How does a binder grip a surface where greasy and polar chemistry sit side by side? On this DinB family protein from a Candidatus Bathyarchaeota archaeon, the site mixes aromatic rings with histidines, glutamines and charged groups, spread over helices and loops. A partner has to cover the nonpolar parts without stranding polar atoms that would otherwise bond to water.

Target: MSGKVSLMKRFAEIAFERFDEAMKNISKEEVDWQPMEEANSIRWILTHLSQQWNVGIPRILKGDPEFKPEGWPADYVGRSCSFEKLMDDLKNGKNAVLRGLEELDPAELEAEIPLWGGTRKREYGLLIYLSEIYHHEGQIAYLRGAIRRRRQTDEHFPT

Starting nanobody: QVKLEESGGGLVQAGGSLRLSCAASGSTYEIANMGWFRQAPGKEREFVADIDTMEGFIYYADSVKGRFTIYRDNYKNTVYLQMNSLKPEDTAVYYCNANLHYTLLRYWGQGTQVTVSS

The two are predicted to dock like this:
Amino acid sequence: MSGKVSLMKRFAEIAFERFDEAMKNISKEEVDWQPMEEANSIRWILTHLSQQWNVGIPRILKGDPEFKPEGWPADYVGRSCSFEKLMDDLKNGKNAVLRGLEELDPAELEAEIPLWGGTRKREYGLLIYLSEIYHHEGQIAYLRGAIRRRRQTDEHFPT
Amino acid sequence: QVKLEESGGGLVQAGGSLRLSCAASGSTYEIANMGWFRQAPGKEREFVADIDTMEGFIYYADSVKGRFTIYRDNYKNTVYLQMNSLKPEDTAVYYCNANLHYTLLRYWGQGTQVTVSS
């Protein structure tokens, strides 16, 4: 008998596998490339996801809207960190999400928690955040495809 | 498209208070976060405060924590920054910022000057 928690864990694992594939061999140059001044780079996407994995999802798993990891910067979303720090944060966040799902009691999925100015079932909040991984994986893949196409057709395009 | 309009800046004595506001219009449904940055002459633009419109989480720079409060109105299209216990080092142009979730666009307001005299 499969439970909702088992399905949720599999959904998350597939999301992270797809994310890892989209990130394969990513470089510092790719991360900071902007298609135009008005568009955010892959760095914004990764910073956004890192915040969700290290803070957002854990808040939902714990039912604690004030939670954040020890030493998590108050200005995380507003400042660039090193490429290495951002990759480490993503790795740690992914592990925290997977561990939290592993430990989740099936009855907790139905629990109402404080979320988004009201209350929502924990399972709803988890599904919204996990679906963000698929969404942003697609954006990353598309942006990297755009970089590759520019490198192939524009001899002056930076590597 | 999103437009951001700031207001509420001005001249104030140290220890005083000001409230900045930022009204967003246009395609506001995809705003992921709205917040405030500031830039003093000759310095880099620095983060002040942010509110995540999707999750409702609030973040402050350490230099303003406990003195500034960010919040949204009932429409969720206007963000306010209540600035209390102002210091001369808070003097800067304050910029509203919004980042869009689906199209990855980012927007800045025109800036509003805050001047804190000793």

Nothing here has been tested at the bench: the structures and all effects on binding are a model's predictions. Numbering is sequential along each chain, with no antibody scheme. Each trial is made on, and compared with, the best design so far, called the template. The first template is the starting nanobody, which the model cannot confidently place on the target.

## Trial 1: N99H and H101K

With N99H and H101K in the binder's CDR3 loop, the design scores below the template. An amide becomes a ring and a ring becomes a long cation, but the binding mode stays uncertain, leaving no reliable contacts to explain the drop.

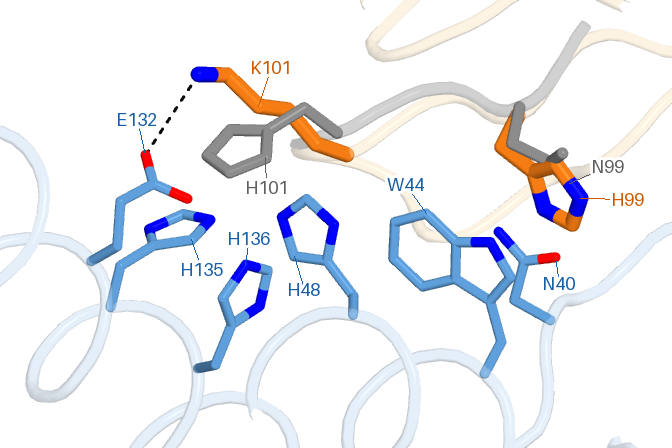
N99H and H101K with target N40, W44, H48, E132, H135 and H136; in the close-ups, old side chains are gray, new ones orange and target residues blue. Here and below, any dashes link polar atoms that lie close in one sampled model; some don't hold up in repeat predictions, and the text doesn't count them.

## Trial 2: F57W

Enlarging an aromatic in CDR2 with F57W scores below the template. Neither version docks convincingly, so the structures cannot say why the bigger ring fares worse.

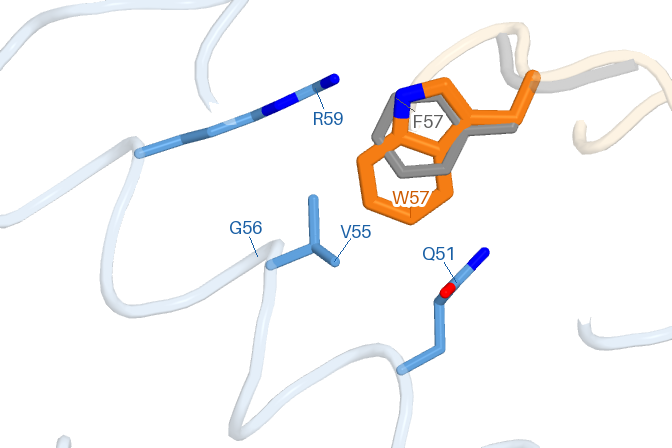
F57W with target Q51, V55, G56 and R59, the old binder overlaid on the new pose.

## Trial 3: H101L and R106K

The CDR3 pair H101L and R106K scores above the template and replaces it. A credible complex now appears. Binder L101 rests against target H135, and its backbone hydrogen-bonds to target H135 and Q139. Binder K106 lies along target E38 and N40, with a main-chain bond to E38. Leucine may suit the face of a histidine ring, but either substitution could be responsible.

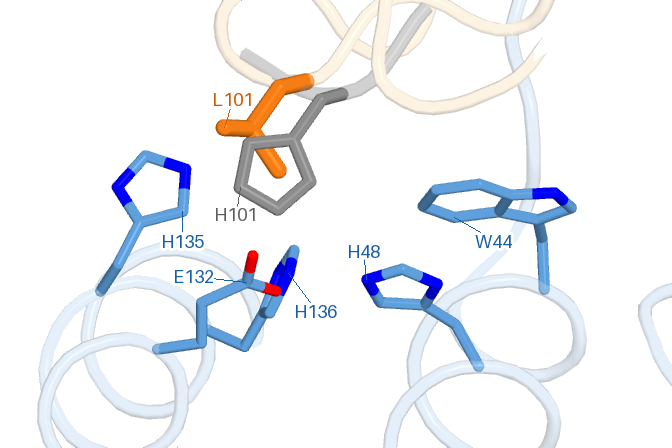
H101L with target W44, H48, E132, H135 and H136.

## Trial 4: K106G

Removing that lysine's side chain with K106G scores far below the template, and the model loses track of the pose. Glycine could still make the backbone bond to target E38, so the lysine probably adds something else: packing, a less flexible backbone, or positive charge beside an acidic loop.

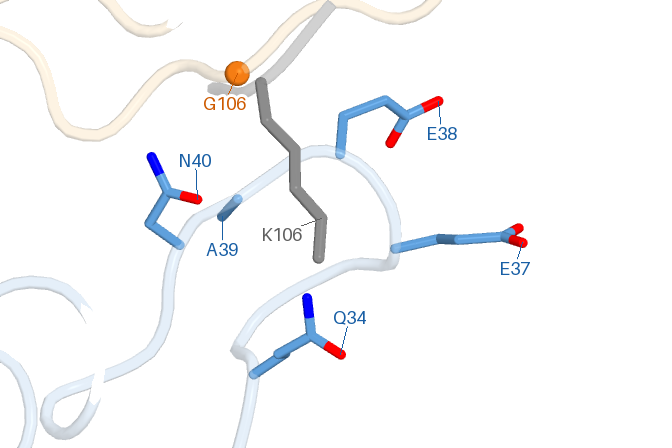
K106G with target Q34, E37, E38, A39 and N40.

## Trial 5: D52W and F57L

Together, D52W and F57L in CDR2 score above the template, and both are kept. Binder D52 only grazed target Y129, whereas the tryptophan lies against target W44, H48, Q51 and V77, a patch well suited to a broad ring. At binder position 57, phenylalanine's contacts with target G56, R59, P65, L115 and Y129 give way to leucine's with Q51 and V55.

The interface rearranges more widely, too. Binder M54 reaches target Y129, E55 bonds to target R59 through backbone, and Y59 bonds to target W72, although L101 loses its bond to target H135. The gain belongs to the pair.

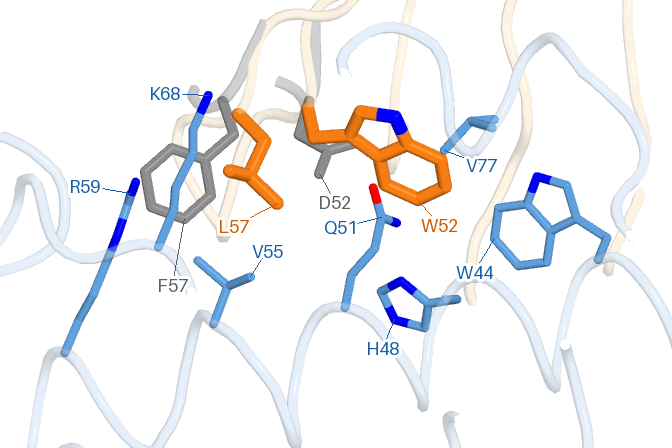
D52W and F57L with target W44, H48, Q51, V55, R59, K68 and V77, the old binder overlaid on the new pose.

## Trial 6: N33P and N99G

Combining N33P in CDR1 with N99G in CDR3 scores far below the template. Binder N33 lightly touched target W44 and V77, while N99 hydrogen-bonded to target N40 and leaned on W44. Now no dependable pose remains. Proline restricts the backbone and glycine removes the bonding amide, so either could do the damage.

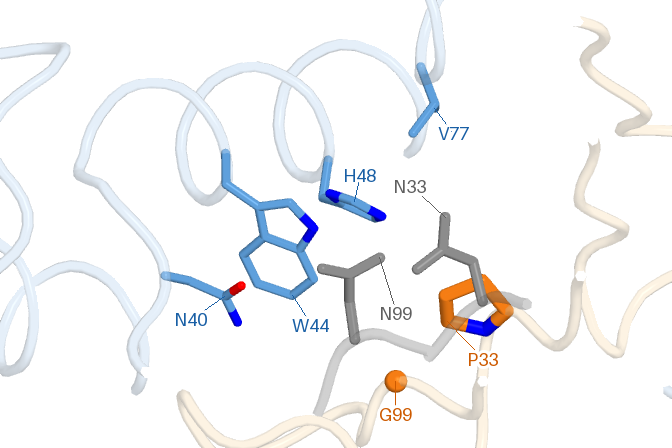
N33P and N99G with target N40, W44, H48 and V77.

## Trial 7: L57I and L104I

Two isomer swaps, L57I in CDR2 and L104I in CDR3, score about level with the template, which stays. Binder I57 still meets target Q51 and V55. Binder I104 keeps the backbone bonds to target N40, while its packing shifts from W44, I45 and Q139 to N40 and I45. Both positions seem to tolerate a different branch point at the same size.

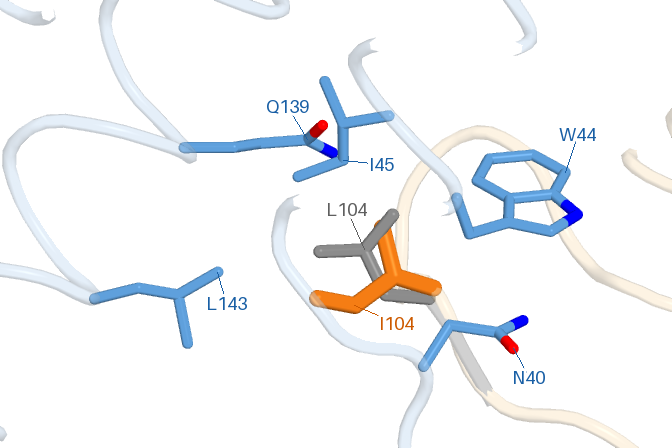
L104I with target N40, W44, I45, Q139 and L143.

## Trial 8: Y59L

Y59L in CDR2 scores below the template. The binder's tyrosine hydrogen-bonded to target Q51 and W72 and nestled against Q51 and the loop from A74 to V77. Leucine retains only V77, and binder W52 also loses target Q51. A short hydrocarbon apparently cannot replace a ring with a polar tip.

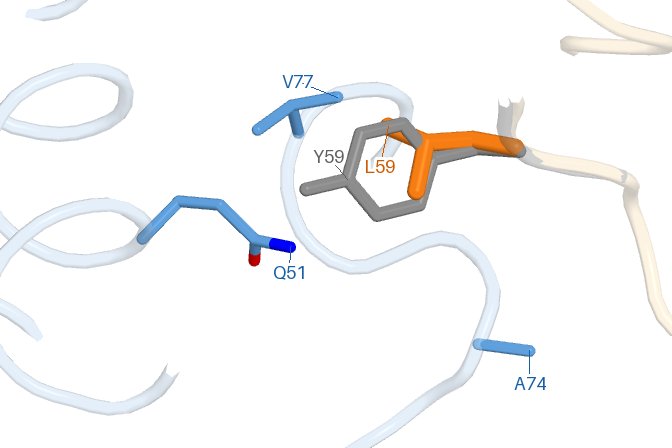
Y59L with target Q51, A74 and V77, the old binder overlaid on the new pose.

## Trial 9: G56L and L104F

Adding bulk with G56L in CDR2 and L104F in CDR3 scores below the template. Binder position 56, previously without a stable contact, gains a backbone bond to target R59. Binder F104 extends its packing to target N40 and L143 but keeps only part of the hydrogen bonding to N40. That loss may matter, as may giving up glycine's flexibility. Touching more of the target is no guarantee of improvement.

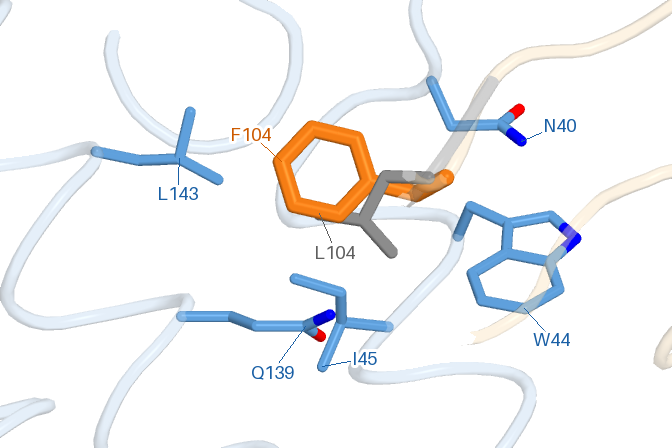
L104F with target N40, W44, I45, Q139 and L143.

## Trial 10: N33W

On its own, N33W in CDR1 scores far below the template. The asparagine only brushed target W44 and V77, yet with tryptophan the model finds no convincing complex. There may simply be too little room for so large a ring.

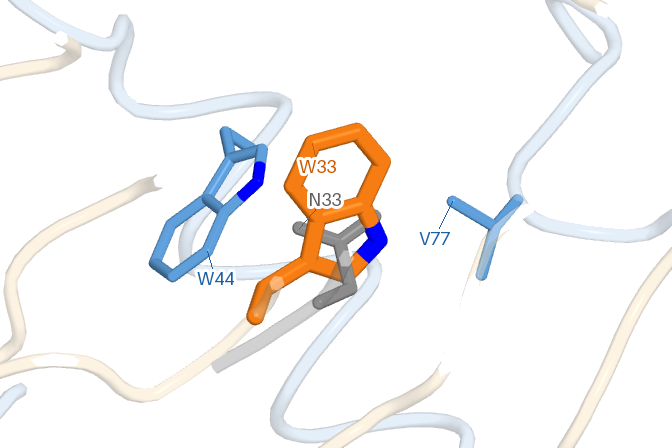
N33W with target W44 and V77.

## Trial 11: L100G

L100G in CDR3 scores far above the template and is carried forward. Leucine and glycine both just skim target W44, so direct contact does not explain it. The changes are nearby: binder L101 leaves target H48 and recovers its packing and backbone bond with H135, while K106 picks up target A39. Glycine plausibly lets the loop settle into a shape that leucine hindered.

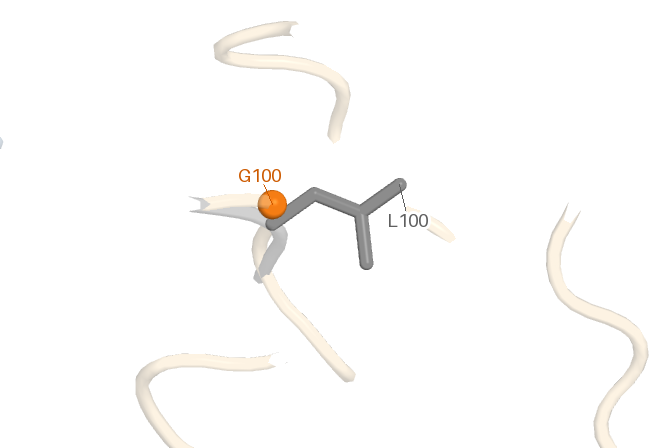
L100G, with no target residue near enough to draw.

## Trial 12: W52Q and N99M

W52Q in CDR2 with N99M in CDR3 scores below the template. Binder Q52 gains a hydrogen bond to target Q51 but gives up tryptophan's contacts with W44, H48 and V77. Binder M99 stays on target W44 and loses the bond to N40. Each swap sacrifices something, nonpolar coverage in one case and a polar anchor in the other, and their costs cannot be separated.

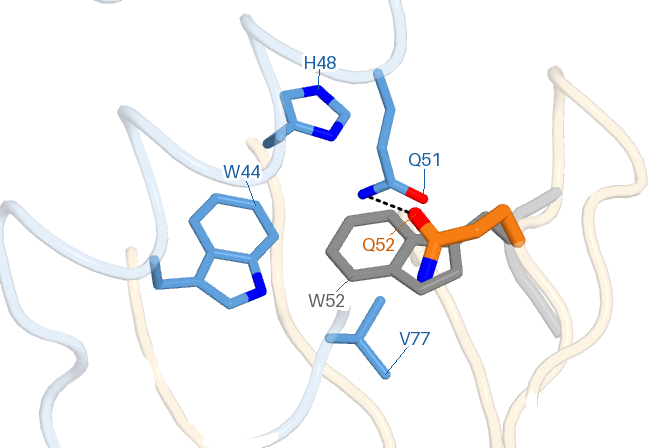
W52Q with target W44, H48, Q51 and V77.

## Trial 13: L57R

Putting a charge into CDR2 with L57R scores far below the template. The leucine sat against target Q51, V55 and K68; with arginine, the placement becomes unreliable. A long cation is probably unwelcome on a nonpolar spot close to the target's own K68 and R59.

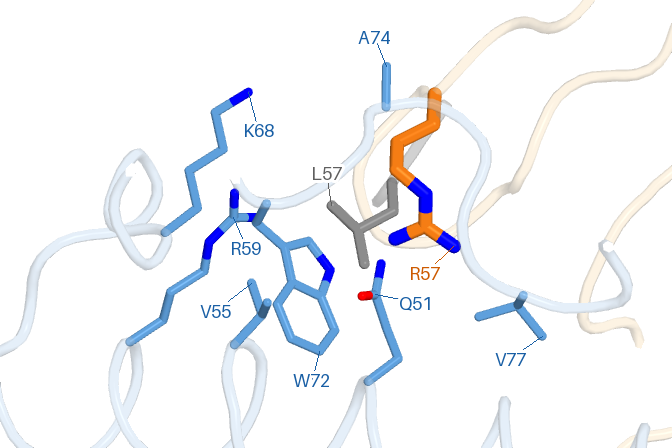
L57R with target Q51, V55, R59, K68, W72, A74 and V77.

## Trial 14: L57A

Trimming the same residue with L57A scores far below the template. Alanine loses target V55 and K68 and hardly reaches Q51 and R59, while binder L101 slips off target H135. Taken with the isoleucine and arginine variants, this suggests that position 57 needs both nonpolar character and enough bulk.

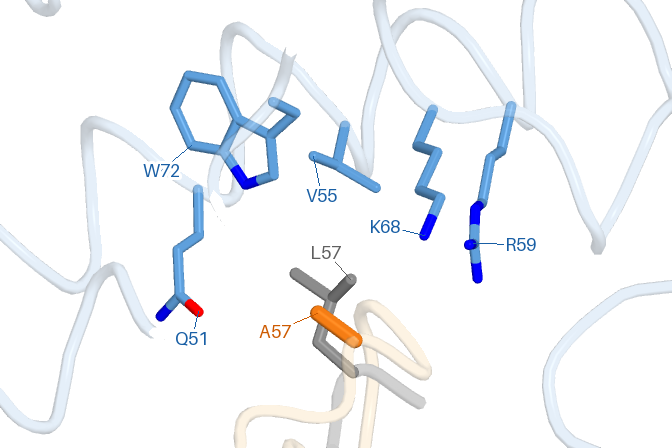
L57A with target Q51, V55, R59, K68 and W72.

## Trial 15: Y59R

The CDR2 substitution Y59R scores far below the template. Arginine lies against target D75 and G78 and bonds to the G78 backbone, but abandons tyrosine's bonds to Q51 and W72. Binder W52 also loses target H48 and Q51. As with leucine here, removing the tyrosine seems to unsettle its neighbors.

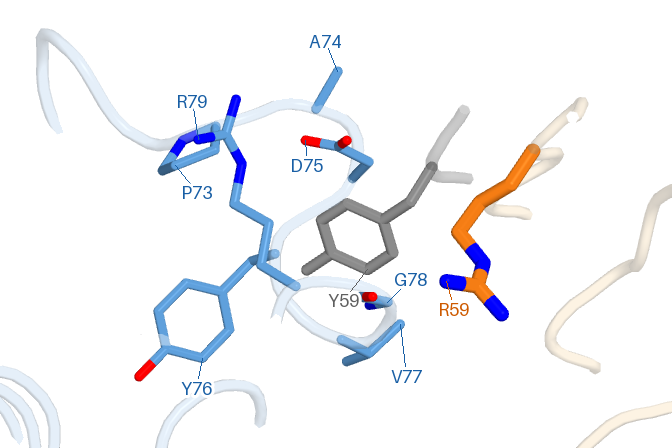
Y59R with target P73, A74, D75, Y76, V77, G78 and R79.

## Trial 16: Y59F and G100V

Pairing Y59F in CDR2 with G100V in CDR3 scores far below the template, and no trustworthy pose survives. Phenylalanine lacks the hydroxyl available for bonding to target Q51 and W72, while valine restores bulk where glycine helped. Both are plausible causes, so the hydroxyl's own worth remains unsettled.

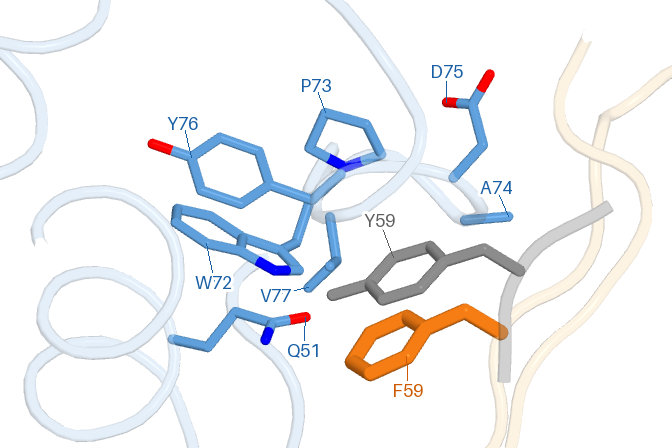
Y59F with target Q51, W72, P73, A74, D75, Y76 and V77.

## Trial 17: N33L and M54V

N33L in CDR1 plus M54V in CDR2 scores far below the template. Binder position 33 moves from the edge of target W44 to R79. Binder M54 spanned target W116, Y129 and E132, with a backbone bond to W116; the shorter valine keeps only the W116 packing. Binder E55 also loses its bond to target H48. Reduced reach may contribute, though so may the leucine.

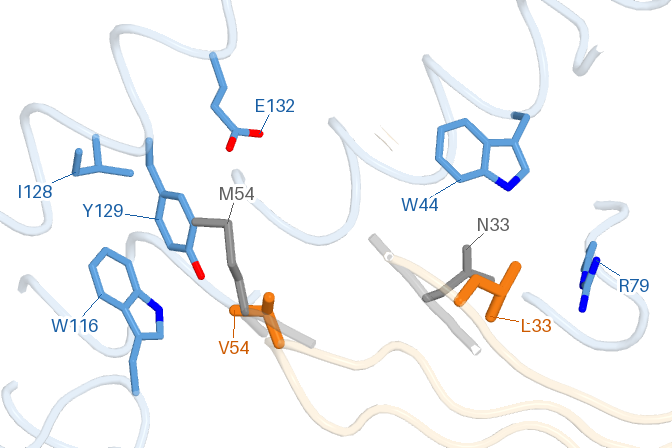
N33L and M54V with target W44, R79, W116, I128, Y129 and E132.

## Trial 18: T53I

T53I in CDR2 scores above the template and takes its place. Neither threonine nor isoleucine makes a lasting target contact, but neighboring binder M54 gains a backbone bond to target Y129. The effect is probably indirect, through the shape of the loop.

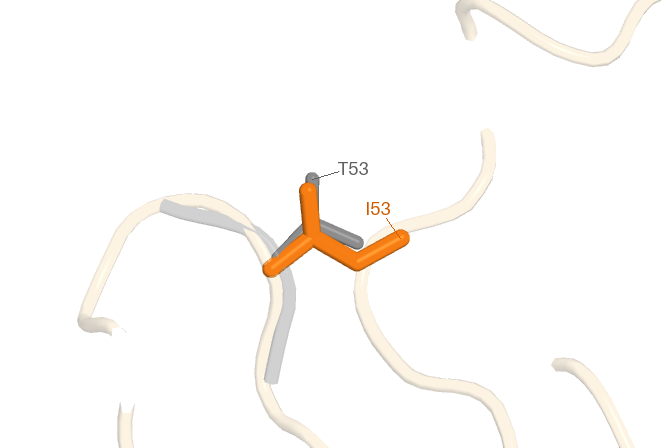
T53I, with no target residue near enough to draw.

## What this target wants

The best design overall carries D52W, T53I, F57L, L100G, H101L and R106K. It scores far above the start, with a confidently predicted interface.

Final nanobody: QVKLEESGGGLVQAGGSLRLSCAASGSTYEIANMGWFRQAPGKEREFVADIWIMEGLIYYADSVKGRFTIYRDNYKNTVYLQMNSLKPEDTAVYYCNANGLYTLLKYWGQGTQVTVSS

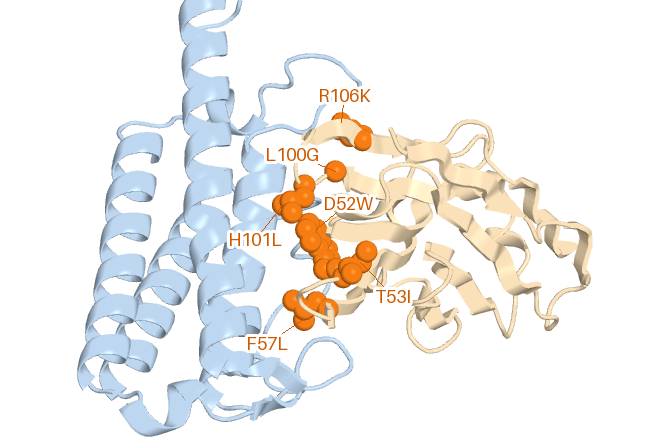
The whole final complex, with the target pale blue, the binder pale orange and side chains that differ from the start as orange spheres.

In CDR2, the predictions favor a broad aromatic at binder position 52, covering target W44, H48, Q51 and V77, and a leucine-sized hydrocarbon at 57, against target V55. They favor tyrosine at 59, bridging target Q51 and W72. Binder M54 offers a long, flexible side chain to target W116, Y129 and E132, while E55, never varied, hydrogen-bonds to target H48 and Q52.

In CDR3, the favored arrangement leans on backbone hydrogen bonds: binder L101 and Y102 to the helix bearing target H135 and Q139, L104 to target N40, and K106 to target E38. That goes with a medium-sized aliphatic residue at 101 and 104 and lysine at 106. Binder N33 and N99 add small amides that bond to target W44 and N40, respectively. Glycine at 100 and isoleucine at 53 appear to help by shaping their loops.

The predictions argue against a large ring at 33, arginine or alanine at 57, leucine or arginine at 59, and glycine at 106. Several positions were changed only in pairs, so their preferences are less certain, and whether any of these designs really binds is unknown.